The target is a SiaC family regulatory phosphoprotein domain-containing protein from Verrucomicrobiota, and the chain used here may be just one domain of it.

Target sequence: MSPLEIPATDYTPHVFEDSKTGVIWFKGEAYPENASAYFQPIMEWMRSRIGEKQPLKLAFSLDYLNTSSTKALLDLLALLEAYHQQGGKVSVIWYYQSDLEVMKETGEELLHDFSLPRLLEPLGRLT

The site is mostly helical. It combines an uncharged patch, including Thr70, Val102, Met103, Thr106 and Leu110, with a loop running from Tyr64 to Asn66 and charged residues such as Lys71, Asp75, Glu109 and Asp113.

The first baseline is a 64-residue minibinder: MTPEERLRALLLEQLPKALTEEDMAEGEEKMREFAHREGVSEKELQDHLRVYRIQVRMRWAAMQ

Folding the sequences together gives this model.
């Protein structure tokens, strides 16, 4: 399986697998014109890893989500939840800037109804 | 348009109107009433309400 590597653009995050930790990162902002098309290869990669029964450790460090990306991310998390429910090893870390309460609230809202292991972590602080 | 597509259109219509917590609650109620009337599944309704609340809060943060 090829490692996941999707470079950031002005409108989309850097999505990649960290070779040292195996963590799949989503870094930046997500407001692509066509979120379904943007997320499709990411979803396919995830399904391939699930089919191989591999652990999935995801980390999000996002500063903004548009409406369609928010829905796409909800769909991704639902896929991970289904894997978790079937005994798959899944974890999510939701990082947020400590001065961006909206992103903390977003992580809480997205993960509220899922049972997969998760942690919400601040990255910085207002002084 | 499907009922789900119309629910999404209602979500997008309500976003700019949600200036307060009360406005957001009103938009949510309109979406619930639409979903019950048009037979949209509870799962689809809850997904749309979740997306709506997130996007309202994003818009409020940007108004600063």
């Amino acid at each position: 399986m090829s490692p996941l590597e999707i470079p950031a653009t002005d409108y989309t995050p850097h999505v990649f697998e960290d070779s040292k930790t195996g963590v799949i990162w989503f870094k930046g902002e997500a407001y692509p014109e066509n979120a379904s098309a943007y997320f499709q290869p990411i979803m396919e990669w995830m399904r391939s890893r699930i089919g191989e029964k591999q652990p999935l450790k995801l980390a999000f460090s996002l500063d903004y989500l548009n409406t369609s990306s928010t829905k796409a991310l909800l769909d991704l998390l639902a896929l991970l939840e289904a894997y978790h429910q079937q005994g798959g090893k899944v974890s999510v870390i939701w990082y947020y800037q400590s001065d961006l309460e909206v992103m903390k609230e977003t992580g809480e809202e997205l993960l509220h109804d899922f049972s997969l292991p998760r942690l919400l972590e601040p990255l910085g602080r207002l002084t | 348009m499907t009922p789900e597509e119309r629910l999404r259109a209602l979500l997008l219509e309500q976003l700019p109107k949600a200036l307060t917590e009360e406005d957001m609650a009103e938009g949510e109620e309109k979406m619930r009433e639409f979903a019950h009337r048009e037979g949209v599944s509870e799962k689809e309704l809850q997904d749309h309400l979740r997306v709506y609340r997130i996007q309202v809060r994003m818009r409020w943060a940007a108004m600063q």

Each mutant is made from the baseline, the best design so far, and compared with it. All structures and binding effects here come from computation rather than measurement, so they may be mistaken.

What happens when R53K and I54L are made together in the binder's third helix? The mutant underperforms the baseline by a wide margin in silico. In the baseline, Arg53 forms a salt bridge with target Glu109, while Ile54 nestles among the target's Thr70, Thr106, Glu109 and Leu110. The mutant cannot be placed reliably on the target. Charge and hydrophobicity are both preserved, so reach or shape may matter, though neither substitution can be singled out.

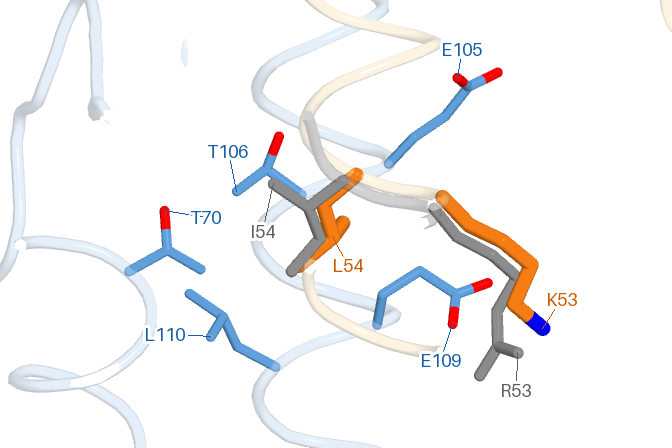
Binder substitutions R53K and I54L, with old side chains in gray, new ones in orange and target residues, including Thr70, Glu109 and Leu110, in blue. The close-ups each come from a single predicted structure, whose polar contacts are dashed; the text counts only contacts that most of the models share.

How does the same helix respond to V51L with Q55M? This pair also underperforms badly in silico. Val51 rests against the target's Thr67, Thr70 and Lys71. Binder Gln55 hydrogen-bonds to the target backbone at Leu65, Asn66 and Thr67, and to the side chains of Thr67 and Thr70. Methionine has no amide to make such bonds, which may help explain why no dependable complex emerges.

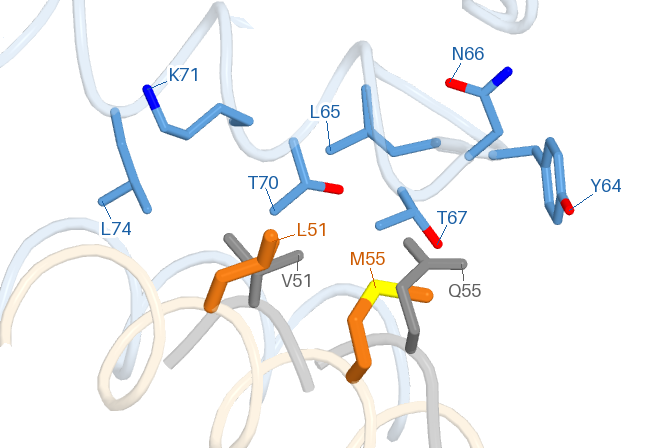
V51L and Q55M beside target Leu65, Asn66, Thr67, Thr70 and Lys71.

What does R50Y, also in the third helix, do? In silico it greatly underperforms. Arg50 lies along target Glu109, hydrogen-bonds to its backbone and forms a salt bridge with target Asp113. The mutant's binding mode is uncertain, plausibly because a rigid, neutral ring cannot replace a flexible cation beside these acidic residues.

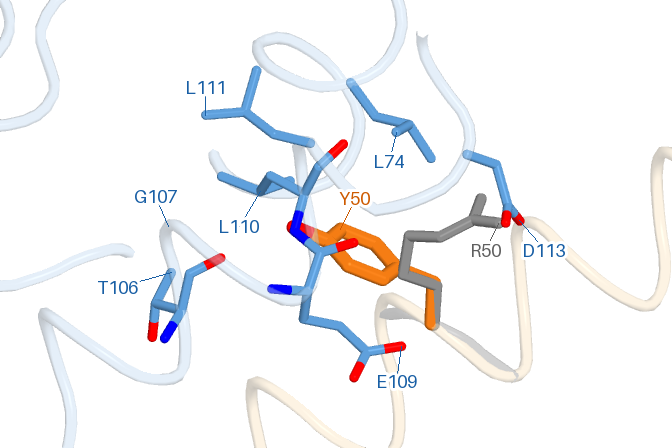
R50Y laid onto the baseline's pose, near target Leu74, Glu109 and Asp113.

How do D47A and I54S fare together? They underperform severely in silico, with no clear placement on the target. Asp47, in the third helix, touches target Leu74 and sits near the like charge of target Asp75. Alanine should remove that repulsion, but serine gives up the hydrophobic bulk of binder Ile54. That loss may dominate, although the pair does not separate the effects.

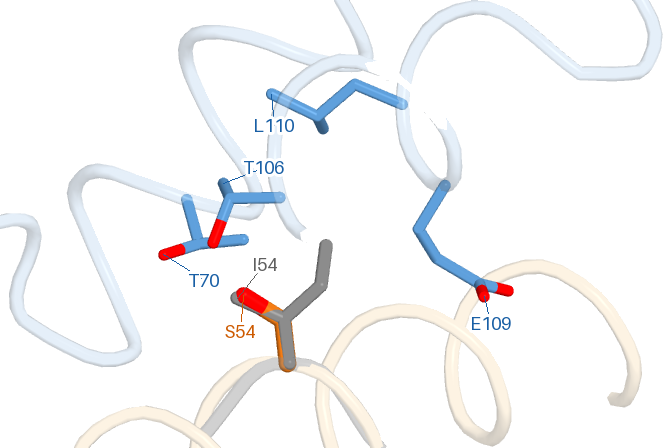
I54S overlaid on the baseline's pose, with target Thr70, Thr106, Glu109 and Leu110.

What about V51L alone? Even with binder Gln55 intact, the mutant heavily underperforms in silico and has no trustworthy bound structure. Leucine is longer than valine and branches farther from the backbone, so it may fit poorly in the space against target Thr67, Thr70 and Lys71.

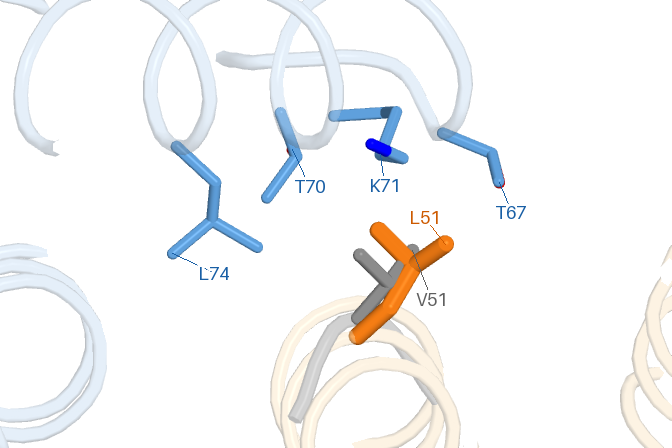
V51L with target Thr67, Thr70, Lys71 and Leu74.

And Q55L alone? It underperforms by a large margin in silico, leaving the binder's position unresolved. Leucine is close to glutamine in size, but its side chain cannot hydrogen-bond to the target's backbone or threonines. Filling the space is apparently not enough here.

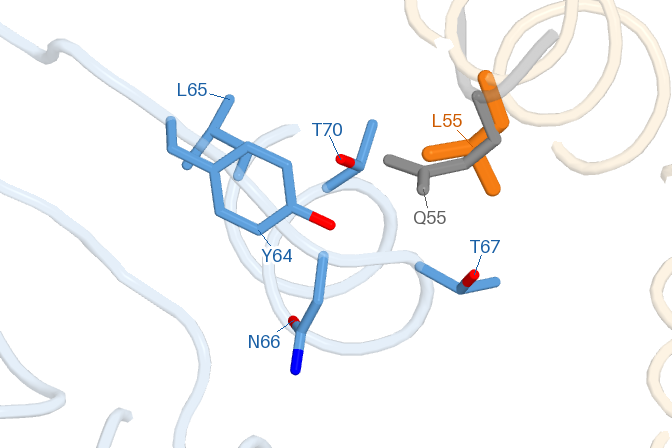
Q55L with target Leu65, Asn66, Thr67 and Thr70.

What comes of a charged side chain there, with Q55K? Again the mutant strongly underperforms in silico, without a reliable complex. Lysine can donate hydrogen bonds, but glutamine's neutral amide both donates and accepts them. The target's Leu65 to Thr67 stretch probably suits that arrangement, and may accommodate a charge poorly.

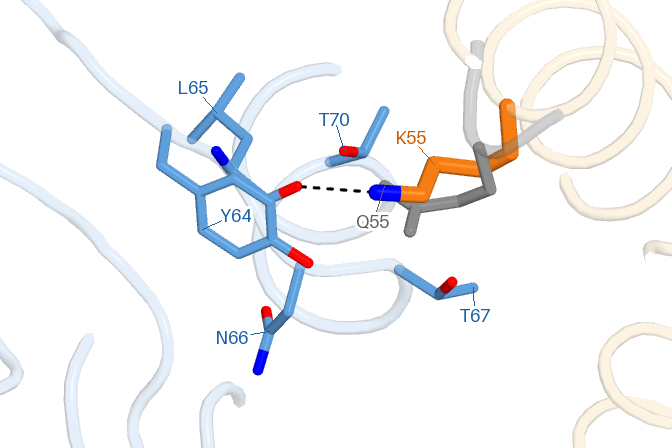
Q55K near target Tyr64, Leu65, Asn66, Thr67 and Thr70.

What is the effect of L19P and V40I, both in binder loops? This mutant outperforms the baseline in silico and replaces it, so both substitutions carry forward. Neither position keeps a consistent contact with the target, before or after, so the contacts do not explain the gain. Proline might stiffen its loop, or isoleucine might improve the binder's internal packing.

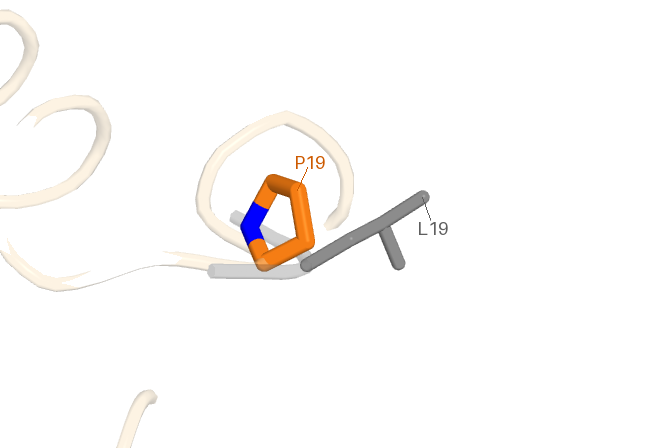
L19P, with no target residue close enough to be drawn.

How does the new baseline take D47F with A61G? The result underperforms sharply in silico, and its docking is uncertain. Asp47 touches target Lys71 and Leu74 in this baseline, and binder Ala61, near the end of the third helix, meets target Val102. Phenylalanine could crowd its neighbours, while glycine removes a methyl group and tends to loosen helices. Either could be responsible.

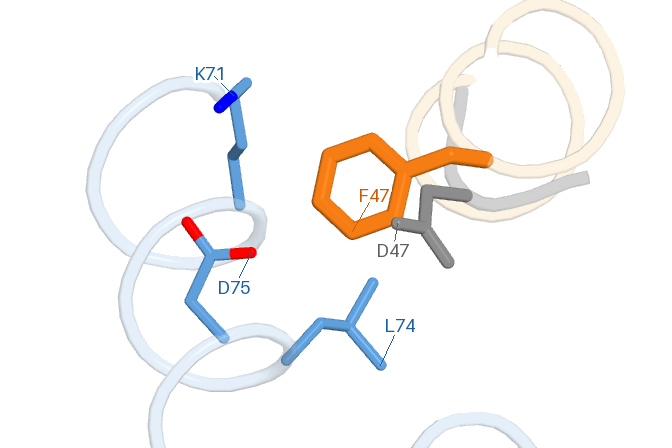
D47F with target Lys71, Leu74 and Asp75.

What do R50W and Q55H do together? In silico, the mutant underperforms by a long way. Baseline Arg50 leans on target Leu74 and pairs with the charges of Glu109 and Asp113, which tryptophan cannot do. Histidine is polar but places its hydrogen-bonding atoms differently from binder Gln55. Both changes may contribute, and there is no credible complex to inspect.

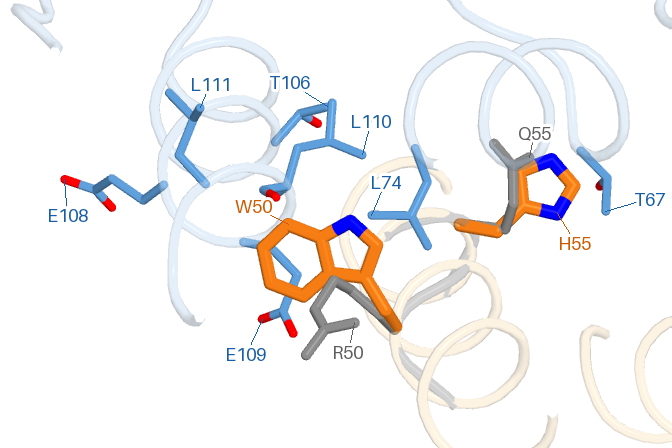
R50W and Q55H laid onto the baseline's pose, with target Thr67, Leu74, Glu109 and Leu110.

What follows from Y52F, which removes a hydroxyl in the third helix? The mutant underperforms in silico. Neither ring makes lasting contact with the target. Elsewhere, binder Glu44 gains a salt bridge to target Lys71, and binder His48 settles against the same lysine. These additions do not explain the decline, and they show that extra contacts need not mean a better design.

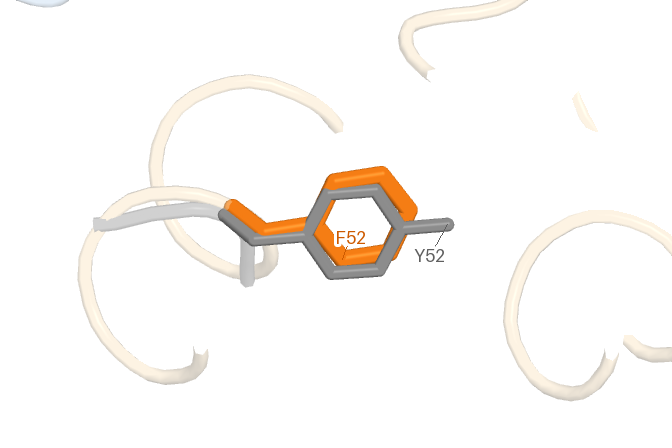
Y52F, with no target residue near enough to show.

How does R53G compare with the baseline? It underperforms drastically in silico, with no settled binding mode. Glycine cannot keep the salt bridge from binder Arg53 to target Glu109, and it may also destabilize the helix that carries most of the interface.

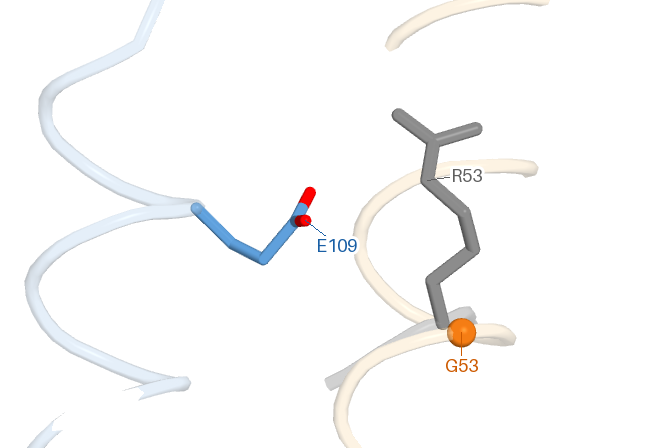
R53G with target Glu109.

What happens when L15Y, in the first helix, accompanies R50Y? The combination greatly underperforms in silico and cannot be positioned with confidence. Binder Leu15 only grazes target Thr67, whereas binder Arg50 engages target Glu109 and Asp113. R50Y was already damaging alone, so it may account for the result, and L15Y does not rescue it.

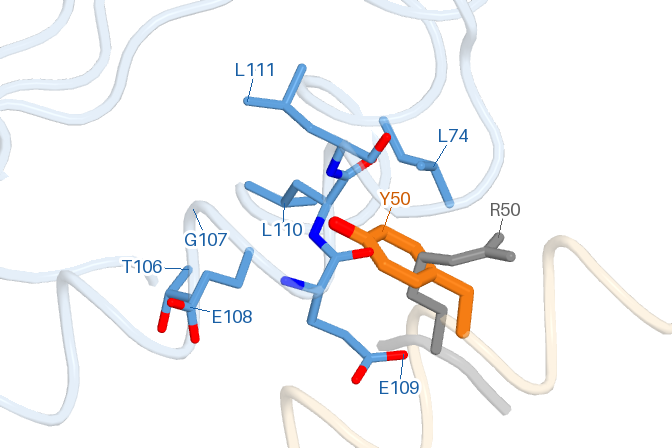
R50Y superimposed on the baseline's pose, with target Leu74, Thr106, Glu109 and Leu110.

Where does V51N leave the design? It underperforms by a wide margin in silico, with no convincing fit to the target. Asparagine puts a polar amide where valine's methyl groups meet target Thr67, Thr70 and Lys71. Taken with V51L, this suggests that the position needs both compact shape and nonpolar character.

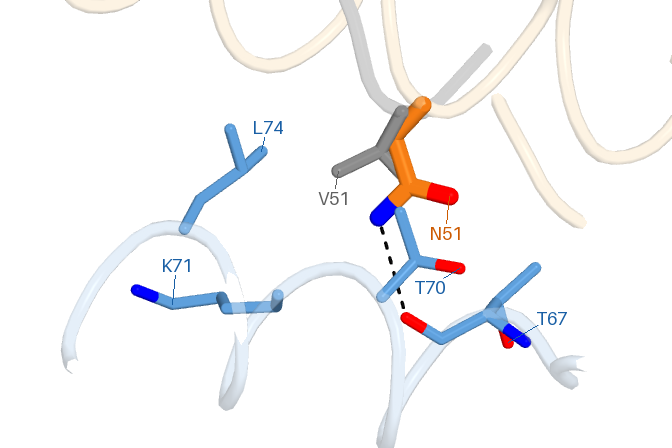
V51N beside target Thr67, Thr70, Lys71 and Leu74.

What does R50K do? It outperforms the baseline in silico and is carried forward. Lysine keeps arginine's contact with target Leu74, its hydrogen bond to the Glu109 backbone and its salt bridge to Asp113, while giving up the salt bridge and packing with Glu109. Set against the aromatic substitutions, this points to a need for a flexible positive side chain. The contacts do not reveal why lysine does better than arginine.

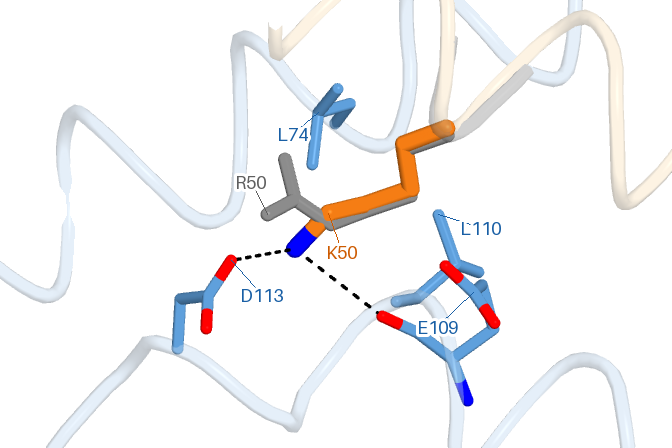
R50K with target Leu74, Glu109, Leu110 and Asp113.

How do I54N and Q55T fare on this baseline? Together they underperform severely in silico, and the complex becomes uncertain. Asparagine brings a polar group to the patch around target Thr106 and Leu110, and threonine may be too short for glutamine's hydrogen bonds to target Thr70 and the Leu65 backbone. Their separate costs are unknown.

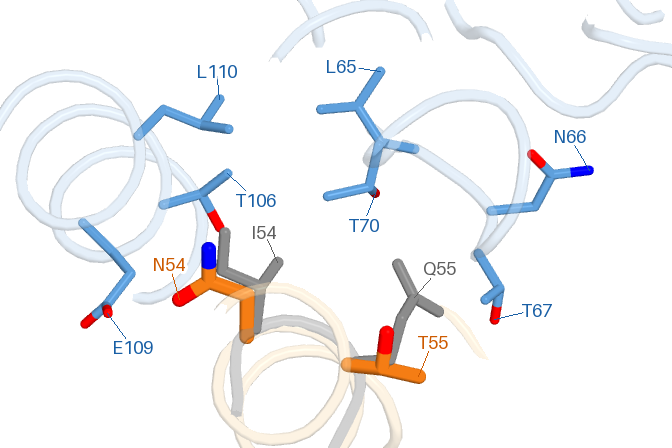
I54N and Q55T laid onto the baseline's pose, with target Leu65, Thr70, Thr106 and Leu110.

What is the result of R53L? The mutant heavily underperforms in silico and lacks a reliable placement. Leucine, unlike glycine, is comfortable in a helix, yet neither can form a salt bridge with target Glu109. Losing that charge pair is the simplest inference covering both. Lysine was tried only alongside I54L, so whether it could serve remains open.

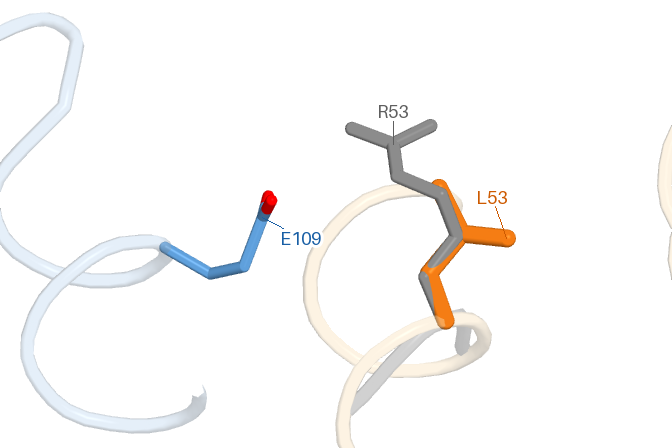
R53L beside target Glu109.

What about R8W in the first helix with A25R in the second? This mutant far outperforms the baseline in silico and takes its place. Arg8 only brushes target Ser68, but Trp8 spreads its broad ring against the target's Thr67, Ser68 and Lys71. Binder position 25 has no persistent target contact with either side chain, and binder Arg57 gains a salt bridge to target Glu109. The new packing is a plausible cause, though neither substitution is tested alone.

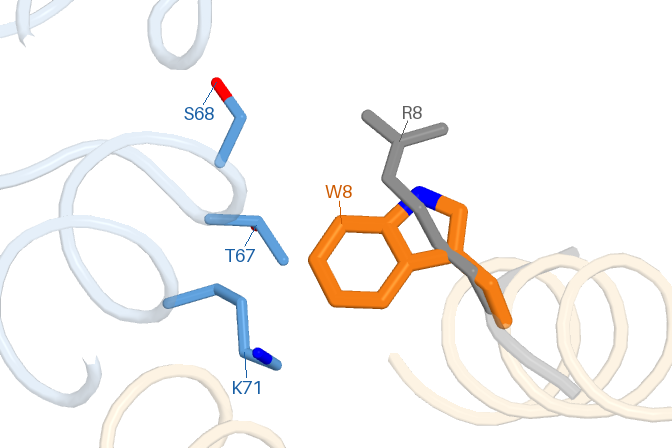
R8W with target Thr67, Ser68 and Lys71.

How does the first helix respond to L15P? In silico the mutant underperforms by a large margin. Leu15's faint contact with target Thr67 disappears, binder Trp8 loses target Ser68 and Lys71, and binder Leu12 no longer rests on Thr67. Proline lacks the backbone hydrogen that a helix uses for bonding, so it probably distorts this helix and displaces those side chains.

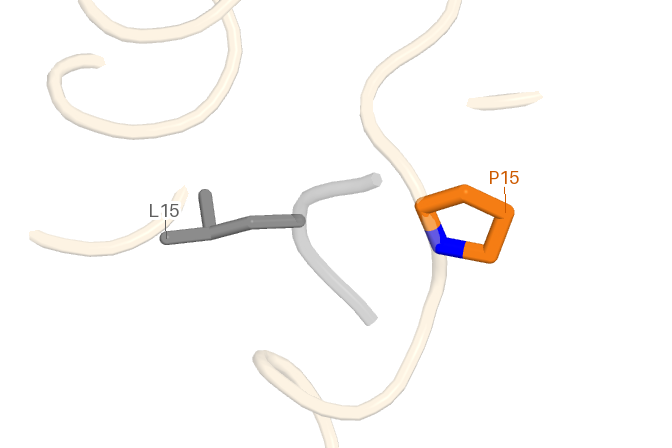
L15P, with the old binder laid onto the new pose and no target residue close enough to be drawn.

The best design overall carries R8W, L19P, A25R, V40I and R50K. It far outperforms the starting design in silico, and its interface is predicted with confidence.

Final sequence: MTPEERLWALLLEQLPKAPTEEDMREGEEKMREFAHREGISEKELQDHLKVYRIQVRMRWAAMQ

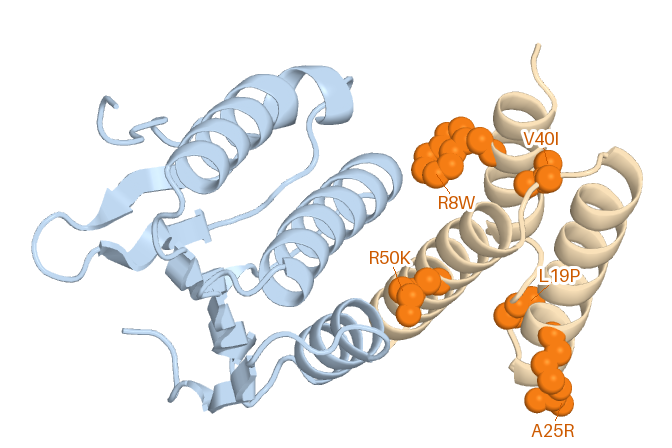
The whole final complex, with the target in pale blue, the binder in pale orange and side chains that differ from the start as orange spheres.

For this target, the predictions favor an interface carried by the binder's third helix. At its centre they favor a compact, nonpolar Val51 against target Thr70 and Lys71, and the amide of Gln55 for hydrogen bonds to the target's loop backbone and nearby threonines. Binder Ile54, Met58 and Ala61 supply hydrophobic packing toward target Val102, Thr106 and Leu110, although none is tested alone. Facing target Glu109 and Asp113, flexible positive side chains are preferred: Lys50 and Arg53, joined by Arg57 in the final model.

The predictions also favor an intact first helix, with Trp8 and Leu12 lying against the target around Thr67, and keeping the binder's Pro19, Arg25 and Ile40, whose individual contributions are unknown. They argue against an aromatic ring at binder position 50, a longer or polar side chain at 51, loss of the charge at 53, replacement of the glutamine at 55 and proline at 15.